# Reshaping a minibinder for a phage tail protein

The surface this binder covers, on a phage tail protein from Eubacteriales, combines strands with neighboring loops and mixes acidic, polar and hydrophobic side chains. An 83-residue minibinder lies across it on two helices.

Target sequence: MNYKNKTLYGFNNVYAARVEEDGSYMTPVRIPGGKSVEVSFETSEDIEYADNIVADSDVSISKGSGKLNLLGLTNDEKAMLFGGENMSGGYALASNQNMPNLALLFEQEKRDGGKILNVLYNVQFNPSGLNAKTTEDKKEKSLQELEFNCYPGFDDKGYFFYSLDTKDEKADATVINKWYTEIQLPKVTVLPESNTSKKLSK

Starting binder: SEDFTGWSPEERAAKLKEIREEKAVQVKKHMKNIDEKDAIRENLPPGASKEEKEEAARKFLQAVKDLAQINKIFKELRERVLQ

Structure prediction before any mutation:
Amino acid sequence: MNYKNKTLYGFNNVYAARVEEDGSYMTPVRIPGGKSVEVSFETSEDIEYADNIVADSDVSISKGSGKLNLLGLTNDEKAMLFGGENMSGGYALASNQNMPNLALLFEQEKRDGGKILNVLYNVQFNPSGLNAKTTEDKKEKSLQELEFNCYPGFDDKGYFFYSLDTKDEKADATVINKWYTEIQLPKVTVLPESNTSKKLSK
Amino acid sequence: SEDFTGWSPEERAAKLKEIREEKAVQVKKHMKNIDEKDAIRENLPPGASKEEKEEAARKFLQAVKDLAQINKIFKELRERVLQ
């Protein structure tokens, strides 16, 4: 039995896109040296189990969290991820600095030659560890682990993430080709009768 | 609700930009609320009652729901401006 169409073996192409004041996404910028990402989503069931309680069942997914591992960050990349700016070749993190909202992109390679293209629509990197270590321009760190939270996105549905299989027969080649040039939102497959909801009610 | 009848295309475009900006402000505000409720839930003292844990969890999950409601509210407003 051939499982190559779902077997993952590679990690690649970390990009981040700032969210503008108007909620739109800037063009994604590549962050070289990505090693791995871990993403998990907490559900209301997880909360109920962990705390031995009954919680609000109207919310099934509460938020995401994760870790991004990189070889290192330049001071421009620190400014992209944590806010602020490169100040004459240095980077400083202020106590009152707000972390930017970002889309975070990464891809995984499959054994069948296809790729899984991923976007997290609303990520905020956690500054708590950075506040304990003032982040000055000293960065030949061999490995950086960056924690983040993931929230509902800025679209009407509040999507947490979108994951696209480039080998799926339903995948739109235009979306694949633009994946890293502008943030892509999921396309809802719309049958002709969904333009008039009555025709979908068989 | 606001009435946009008779607005020029330029007036509608300016309103849509304003709507997107306000939505982003509200999303950021609600993200802070989510984080605050999550911190309260995670930092309850070891002797907290089951009722205290349940209330903290419900407030946290309500904050997540409130953010989703913000997205819906601004979707409806945008649709009215586009009509």
């Amino acid at each position: 039995m051939n499982y190559k169409n779902k077997t993952l073996y590679g990690f690649n192409n970390v990009y981040a896109a700032r969210v503008e004041e108007d909620g739109s996404y800037m063009t994604p910028v590549r962050i070289p040296g990505g090693k791995s990402v871990e993403v998990s989503f907490e559900t209301s069931e997880d909360i109920e189990y962990a705390d031995n309680i009954v919680a609000d069942s109207d919310v099934s997914i509460s938020k995401g969290s994760g870790k991004l591992n990189l070889l290192g960050l330049t001071n421009d990349e620190k400014a992209m991820l944590f806010g602020g700016e490169n100040m004459s070749g240095g980077y400083a993190l202020a106590s009152n600095q707000n972390m930017p909202n970002l889309a975070l992109l990464f891809e995984q390679e499959k054994r069948d030659g296809g790729k899984i293209l991923n976007v997290l629509y609303n990520v905020q990197f956690n500054p708590s560890g950075l506040n304990a270590k003032t982040t000055e321009d000293k960065k030949e760190k061999s490995l950086q682990e960056l924690e983040f939270n993931c929230y509902p996105g800025f679209d009407d549905k509040g999507y947490f993430f979108y994951s696209l299989d480039t080998k799926d027969e339903k995948a739109d080649a235009t979306v694949i080709n633009k994946w890293y040039t502008e943030i892509q939102l999921p396309k809802v497959t719309v049958l002709p009768e969904s333009n008039t909801s009555k025709k979908l009610s068989k | 609700s606001e009435d946009f009848t008779g607005w020029s295309p330029e007036e509608r475009a300016a309103k849509l930009k304003e709507i997107r900006e306000e939505k982003a402000v509200q999303v950021k505000k609600h993200m802070k609320n989510i984080d605050e409720k999550d911190a309260i839930r995670e930092n309850l003292p070891p002797g907290a009652s089951k009722e205290e844990k349940e209330e903290a969890a419900r407030k946290f999950l309500q904050a997540v729901k409130d953010l989703a409601q913000i997205n819906k509210i601004f979707k409806e407003l945008r649709e009215r401006v586009l009509q």

Every structure and outcome here is computed, and nothing has been measured. Each design is compared with the baseline, the best design up to that point.

## M31D

With M31D applied, the predicted hold on the target weakens sharply. In helix 1, Met31 packs against target Asn122, Gln124 and Tyr151, whereas the aspartate variant has no reliable placement. A short, charged side chain is probably costly to shield from water here.

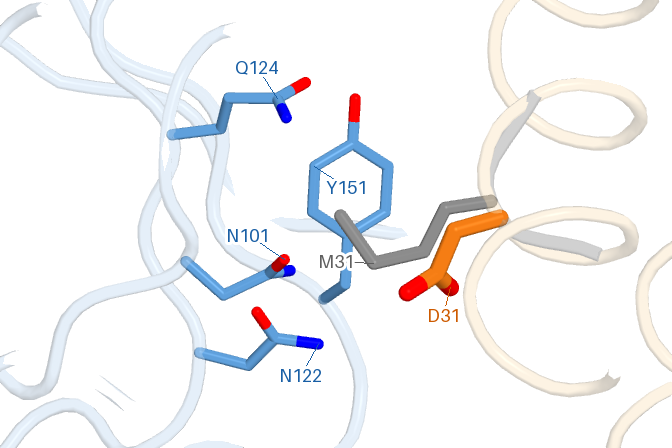
M31D laid onto the earlier pose near target Gln124 and Tyr151, with the old side chain gray, the new one orange and target residues blue. Here and below, any dashes link polar atoms that lie close in one sampled model; the text follows the consensus of the predictions, so the two can differ.

## R58Y

R58Y is expected to leave the complex about as stable as before. Neither side chain at this helix 2 position holds a lasting target contact. The pose does shift, moving binder Lys23 from the backbone of target Phe154 to that of Asp22, but the baseline stays.

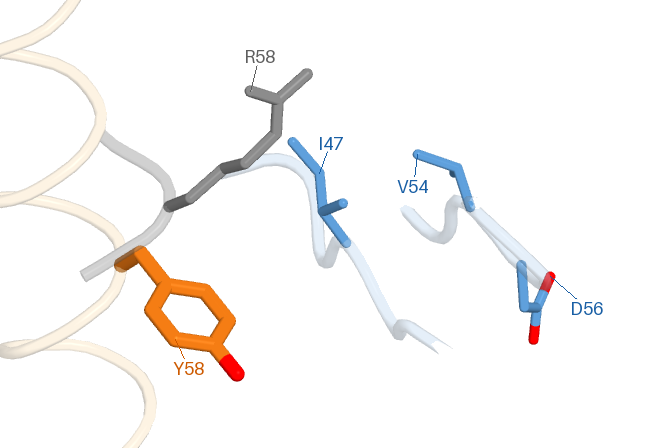
R58Y with target Ile47, Val54 and Asp56.

## R78I

Judged against the baseline, the modelled grip of R78I is neither firmer nor looser. Isoleucine gives up a helix 2 salt bridge to target Asp156, and the same pose shift appears. That bridge seems dispensable, and the baseline is unchanged.

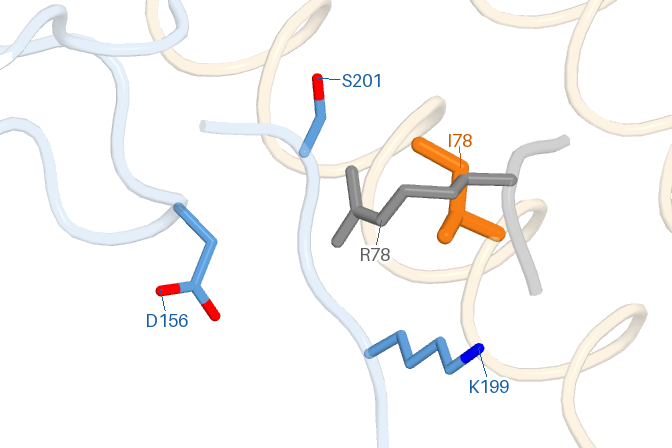
R78I with target Asp156, Lys199 and Ser201.

## D35L

D35L is predicted to bind far more tightly and becomes the baseline. In helix 1, Asp35 hydrogen-bonds to and rests against target Tyr151. Leucine trades the hydrogen bond for packing on both Tyr151 and Gln124.

The pose shifts much as it does with R58Y and R78I, so movement alone is an unlikely explanation. More plausibly, this patch prefers a hydrocarbon to a carboxylate, as it seems to one turn away at binder position 31.

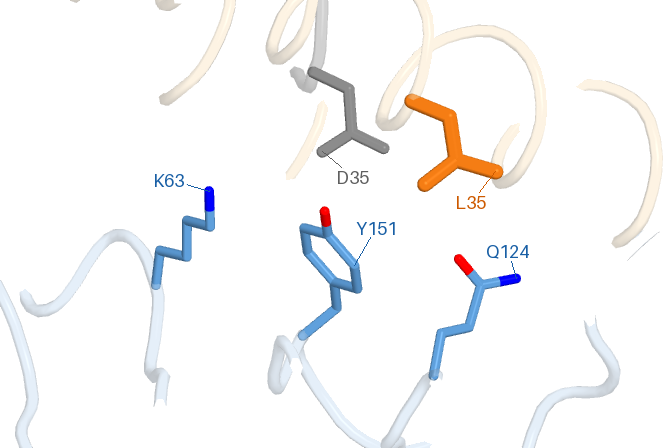
D35L with target Lys63, Gln124 and Tyr151.

## L67F + A68R

Versus the baseline, L67F + A68R is probably the stronger binder, and both substitutions carry forward. In helix 2, Leu67 only grazes the target loop from Pro152 to Phe154, while phenylalanine packs on both of those rings. Ala68 skims target Asp156 to Gly158, while arginine reaches the backbone of Asp58 with a hydrogen bond. The extra reach may help at either position, but the credit cannot be divided.

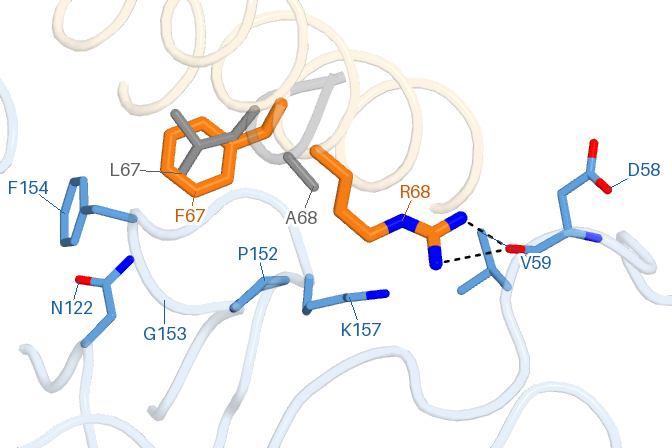
L67F + A68R with target Asp58, Pro152 and Phe154.

## F67V

Here F67V greatly diminishes predicted binding. Phe67 lies against target Pro152 and Phe154, and valine keeps no stable contact. Hydrophobicity alone is evidently insufficient: the side chain probably has to be large enough to reach the loop. Phenylalanine stays.

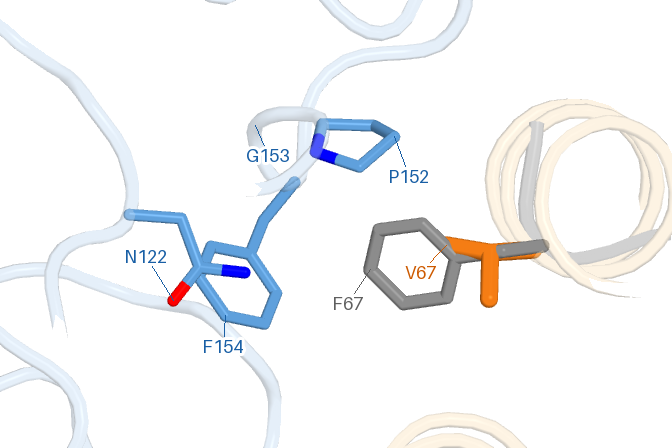
F67V with target Pro152, Gly153 and Phe154.

## N71V + K72N

When N71V + K72N is applied, binding should weaken considerably. In helix 2, Asn71 packs on target Phe154 and Lys72 on Asp156. Valine moves over to Asp156, and the new asparagine hardly reaches it. Uncovering Phe154 or removing a positive charge beside an acidic loop could each hurt, and the pair does not separate them.

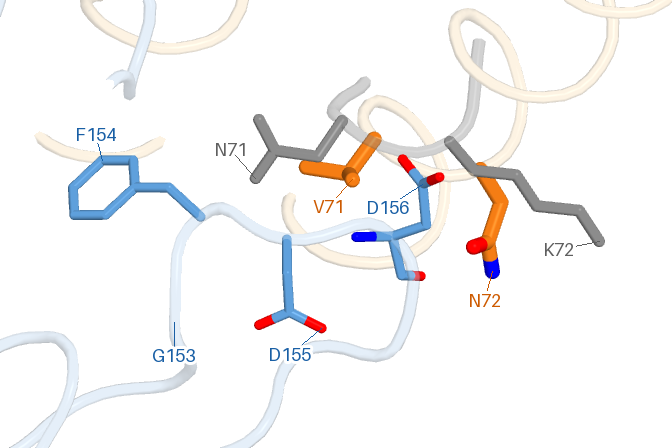
N71V + K72N with target Phe154, Asp155 and Asp156.

## K75N

K75N is expected to leave binding essentially unchanged. Lys75, further along helix 2, packs against target Asp156 and forms a salt bridge with it. Asparagine instead hydrogen-bonds to Asp156 and the backbone of Phe154. The two polar arrangements look interchangeable, and the baseline keeps lysine.

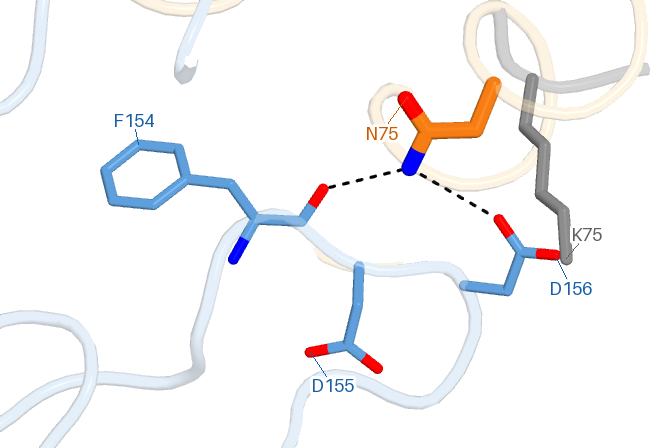
K75N with target Phe154, Asp155 and Asp156.

## L61E

Against the baseline, the computed hold of L61E is about level. This helix 2 position swaps packing on target Val59 for a hydrogen bond to Ser44, and binder Arg68 lets go of target Asp58. The strand surface here appears to tolerate either chemistry. Leucine remains.

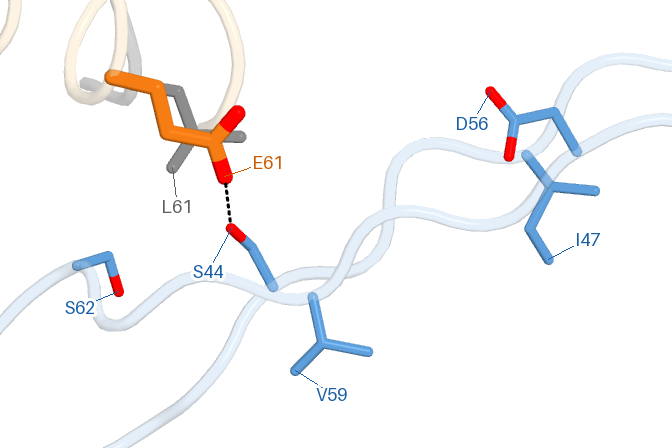
L61E with target Ser44, Val59 and Ser62.

## K17E + K65E

K17E + K65E is probably indistinguishable from the baseline in affinity. Position 17, in helix 1, makes no persistent target contact with either charge. In helix 2, Lys65 loses its packing and salt bridge with target Asp58, and glutamate finds no partner. Water may compete well for that bridge, leaving little to lose. Neither substitution is kept.

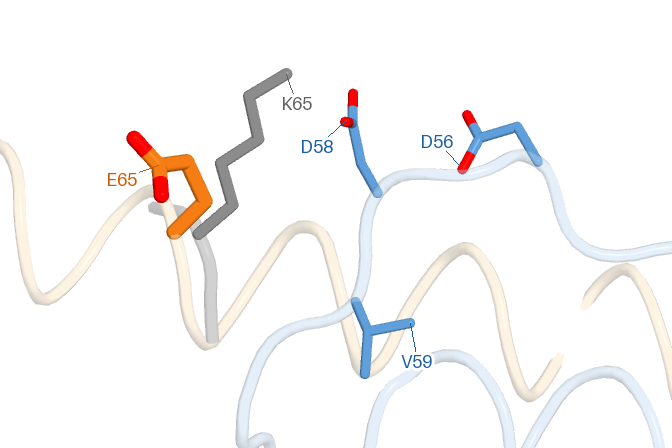
K65E with target Asp56, Asp58 and Val59.

## R68F

Compared with the baseline, R68F is probably the weaker binder. Arginine's hydrogen bond to the backbone of target Asp58 gives way to packing on Val59, Pro152 and Gly158.

That bond also disappears at no apparent cost in the previous two designs, so its loss is a poor explanation. A flexible, positive side chain may simply suit these acidic surroundings better than a ring does. Arginine stays.

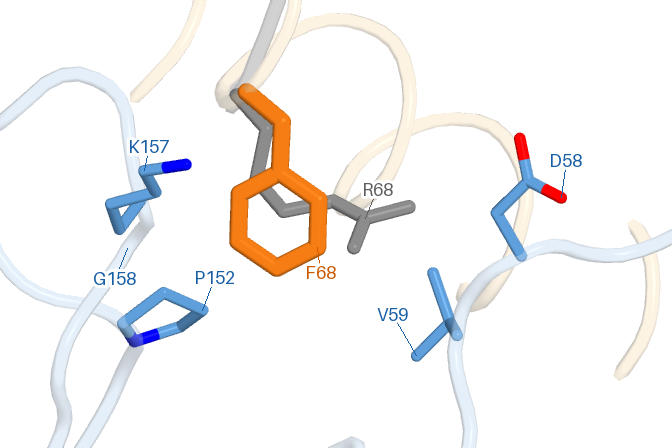
R68F with target Asp58, Val59, Pro152 and Gly158.

## A24N

Modelled binding is diminished by A24N. Alanine and asparagine at this helix 1 position both pack against target Glu21 and Asp22, and binder Lys28 even gains a salt bridge to that glutamate. The contacts do not account for the loss, though crowding is possible. Alanine is retained.

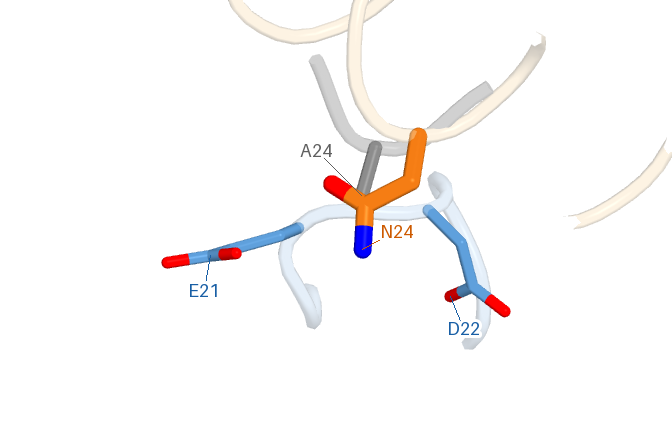
A24N with target Glu21 and Asp22.

## E54R

With E54R in place, predicted binding should persist much as it is. Glu54 in helix 2 packs on target Ile53, while arginine only brushes Glu48. Reversing the charge yields no salt bridge, and the baseline stands.

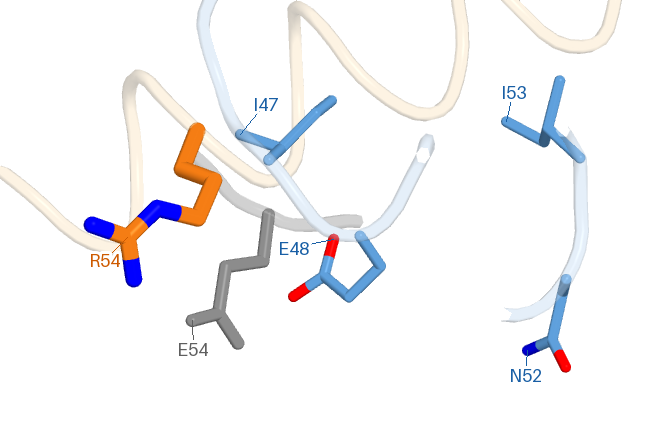
E54R with target Glu48 and Ile53.

## V64N

V64N is expected to strengthen the complex and becomes the baseline. Val64 in helix 2 packs on target Val59 and Pro152. Asparagine keeps the proline contact and hydrogen-bonds to the backbone of target Ser62.

An amide can satisfy an available backbone group on a strand, which valine's side chain cannot, and this may explain the gain. Other contacts rearrange too: binder Asp38 settles on target Tyr151, binder Lys65 pairs with target Asp46, and binder Arg68 releases target Asp58.

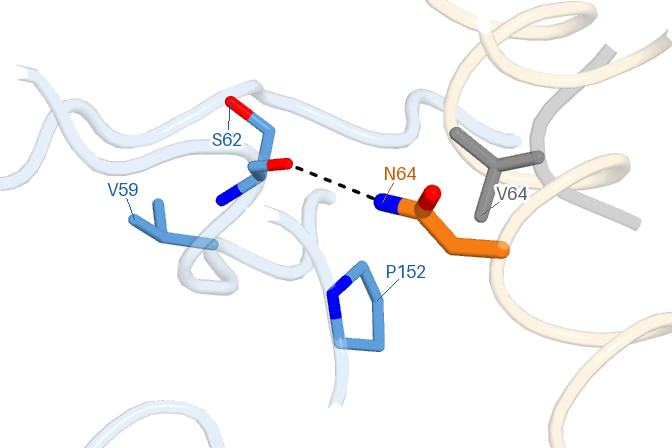
V64N with target Val59, Ser62 and Pro152.

## R20Q + A24S

Judged against the baseline, R20Q + A24S has a similar predicted hold. In helix 1, Arg20 scarcely meets target Asp22, whereas glutamine packs on it and forms a hydrogen bond. Serine preserves alanine's packing on target Glu21 and Asp22 and bonds to the latter's backbone. The new bonds may merely replace bonds to water, and the pair is not carried forward.

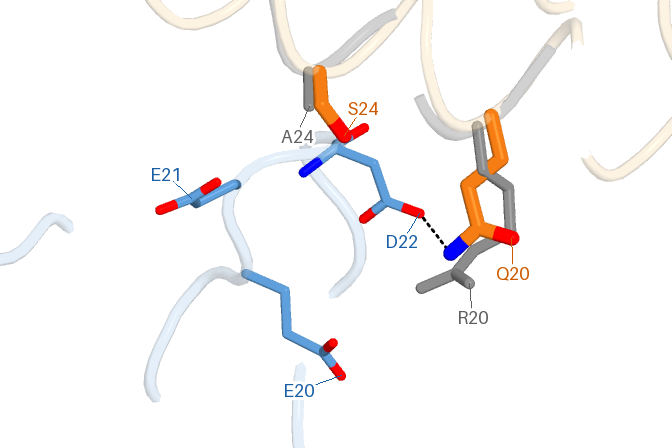
R20Q + A24S with target Glu20, Glu21 and Asp22.

## A24I

A24I is probably far looser than the baseline. Alanine touches target Glu21 and Asp22, but isoleucine keeps only Asp22, and the pose shifts. Binder Lys23 leaves target Asp22 for Asp156, and binder Leu35 loses target Gln124.

Together with the asparagine and serine variants, this suggests that position 24 has room only for a small side chain. Alanine stays.

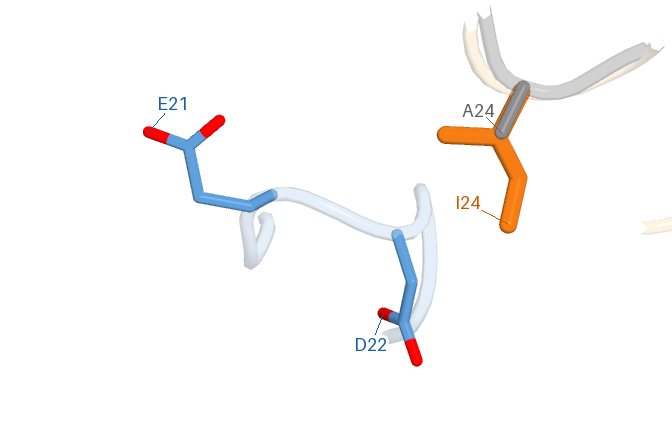
A24I with target Glu21 and Asp22, the old binder laid onto the new pose.

## What this target wants from a binder

The best design overall carries D35L + V64N + L67F + A68R. It is predicted to bind far better than the starting design, with a confidently modelled interface.

Final binder: SEDFTGWSPEERAAKLKEIREEKAVQVKKHMKNILEKDAIRENLPPGASKEEKEEAARKFLQANKDFRQINKIFKELRERVLQ

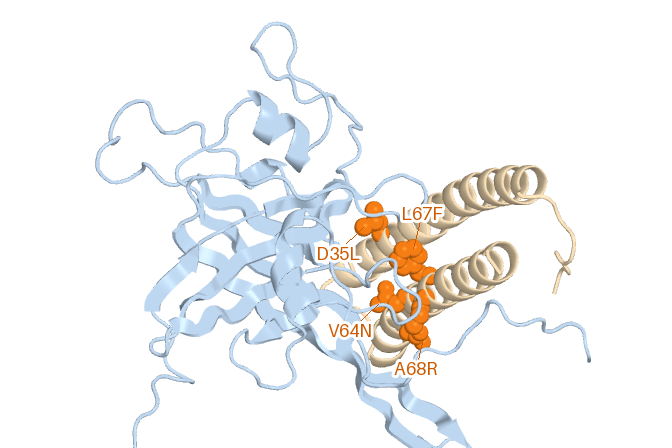
The final complex, with the target pale blue, the binder pale orange and side chains that differ from the start as orange spheres.

On helix 1, the predictions favor leucine at 35 against target Gln124 and Tyr151, with methionine kept at 31. They favor a small residue at 24, beside target Glu21 and Asp22.

On helix 2, they favor a large aromatic at 67 against target Pro152 and Phe154, and asparagine at 64 to engage the backbone of target Ser62. Arginine is preferred at 68, where it ends up lying along target Asp156 to Gly158. Binder Asn71 and Lys72 are best kept, though they are only tested together.

The substitutions tried at binder positions 17, 54, 58, 61, 65, 75 and 78 make little predicted difference, even when they break salt bridges. What the predictions disfavor is aspartate at 31 or 35, bulk at 24, a side chain as short as valine at 67, and phenylalanine at 68.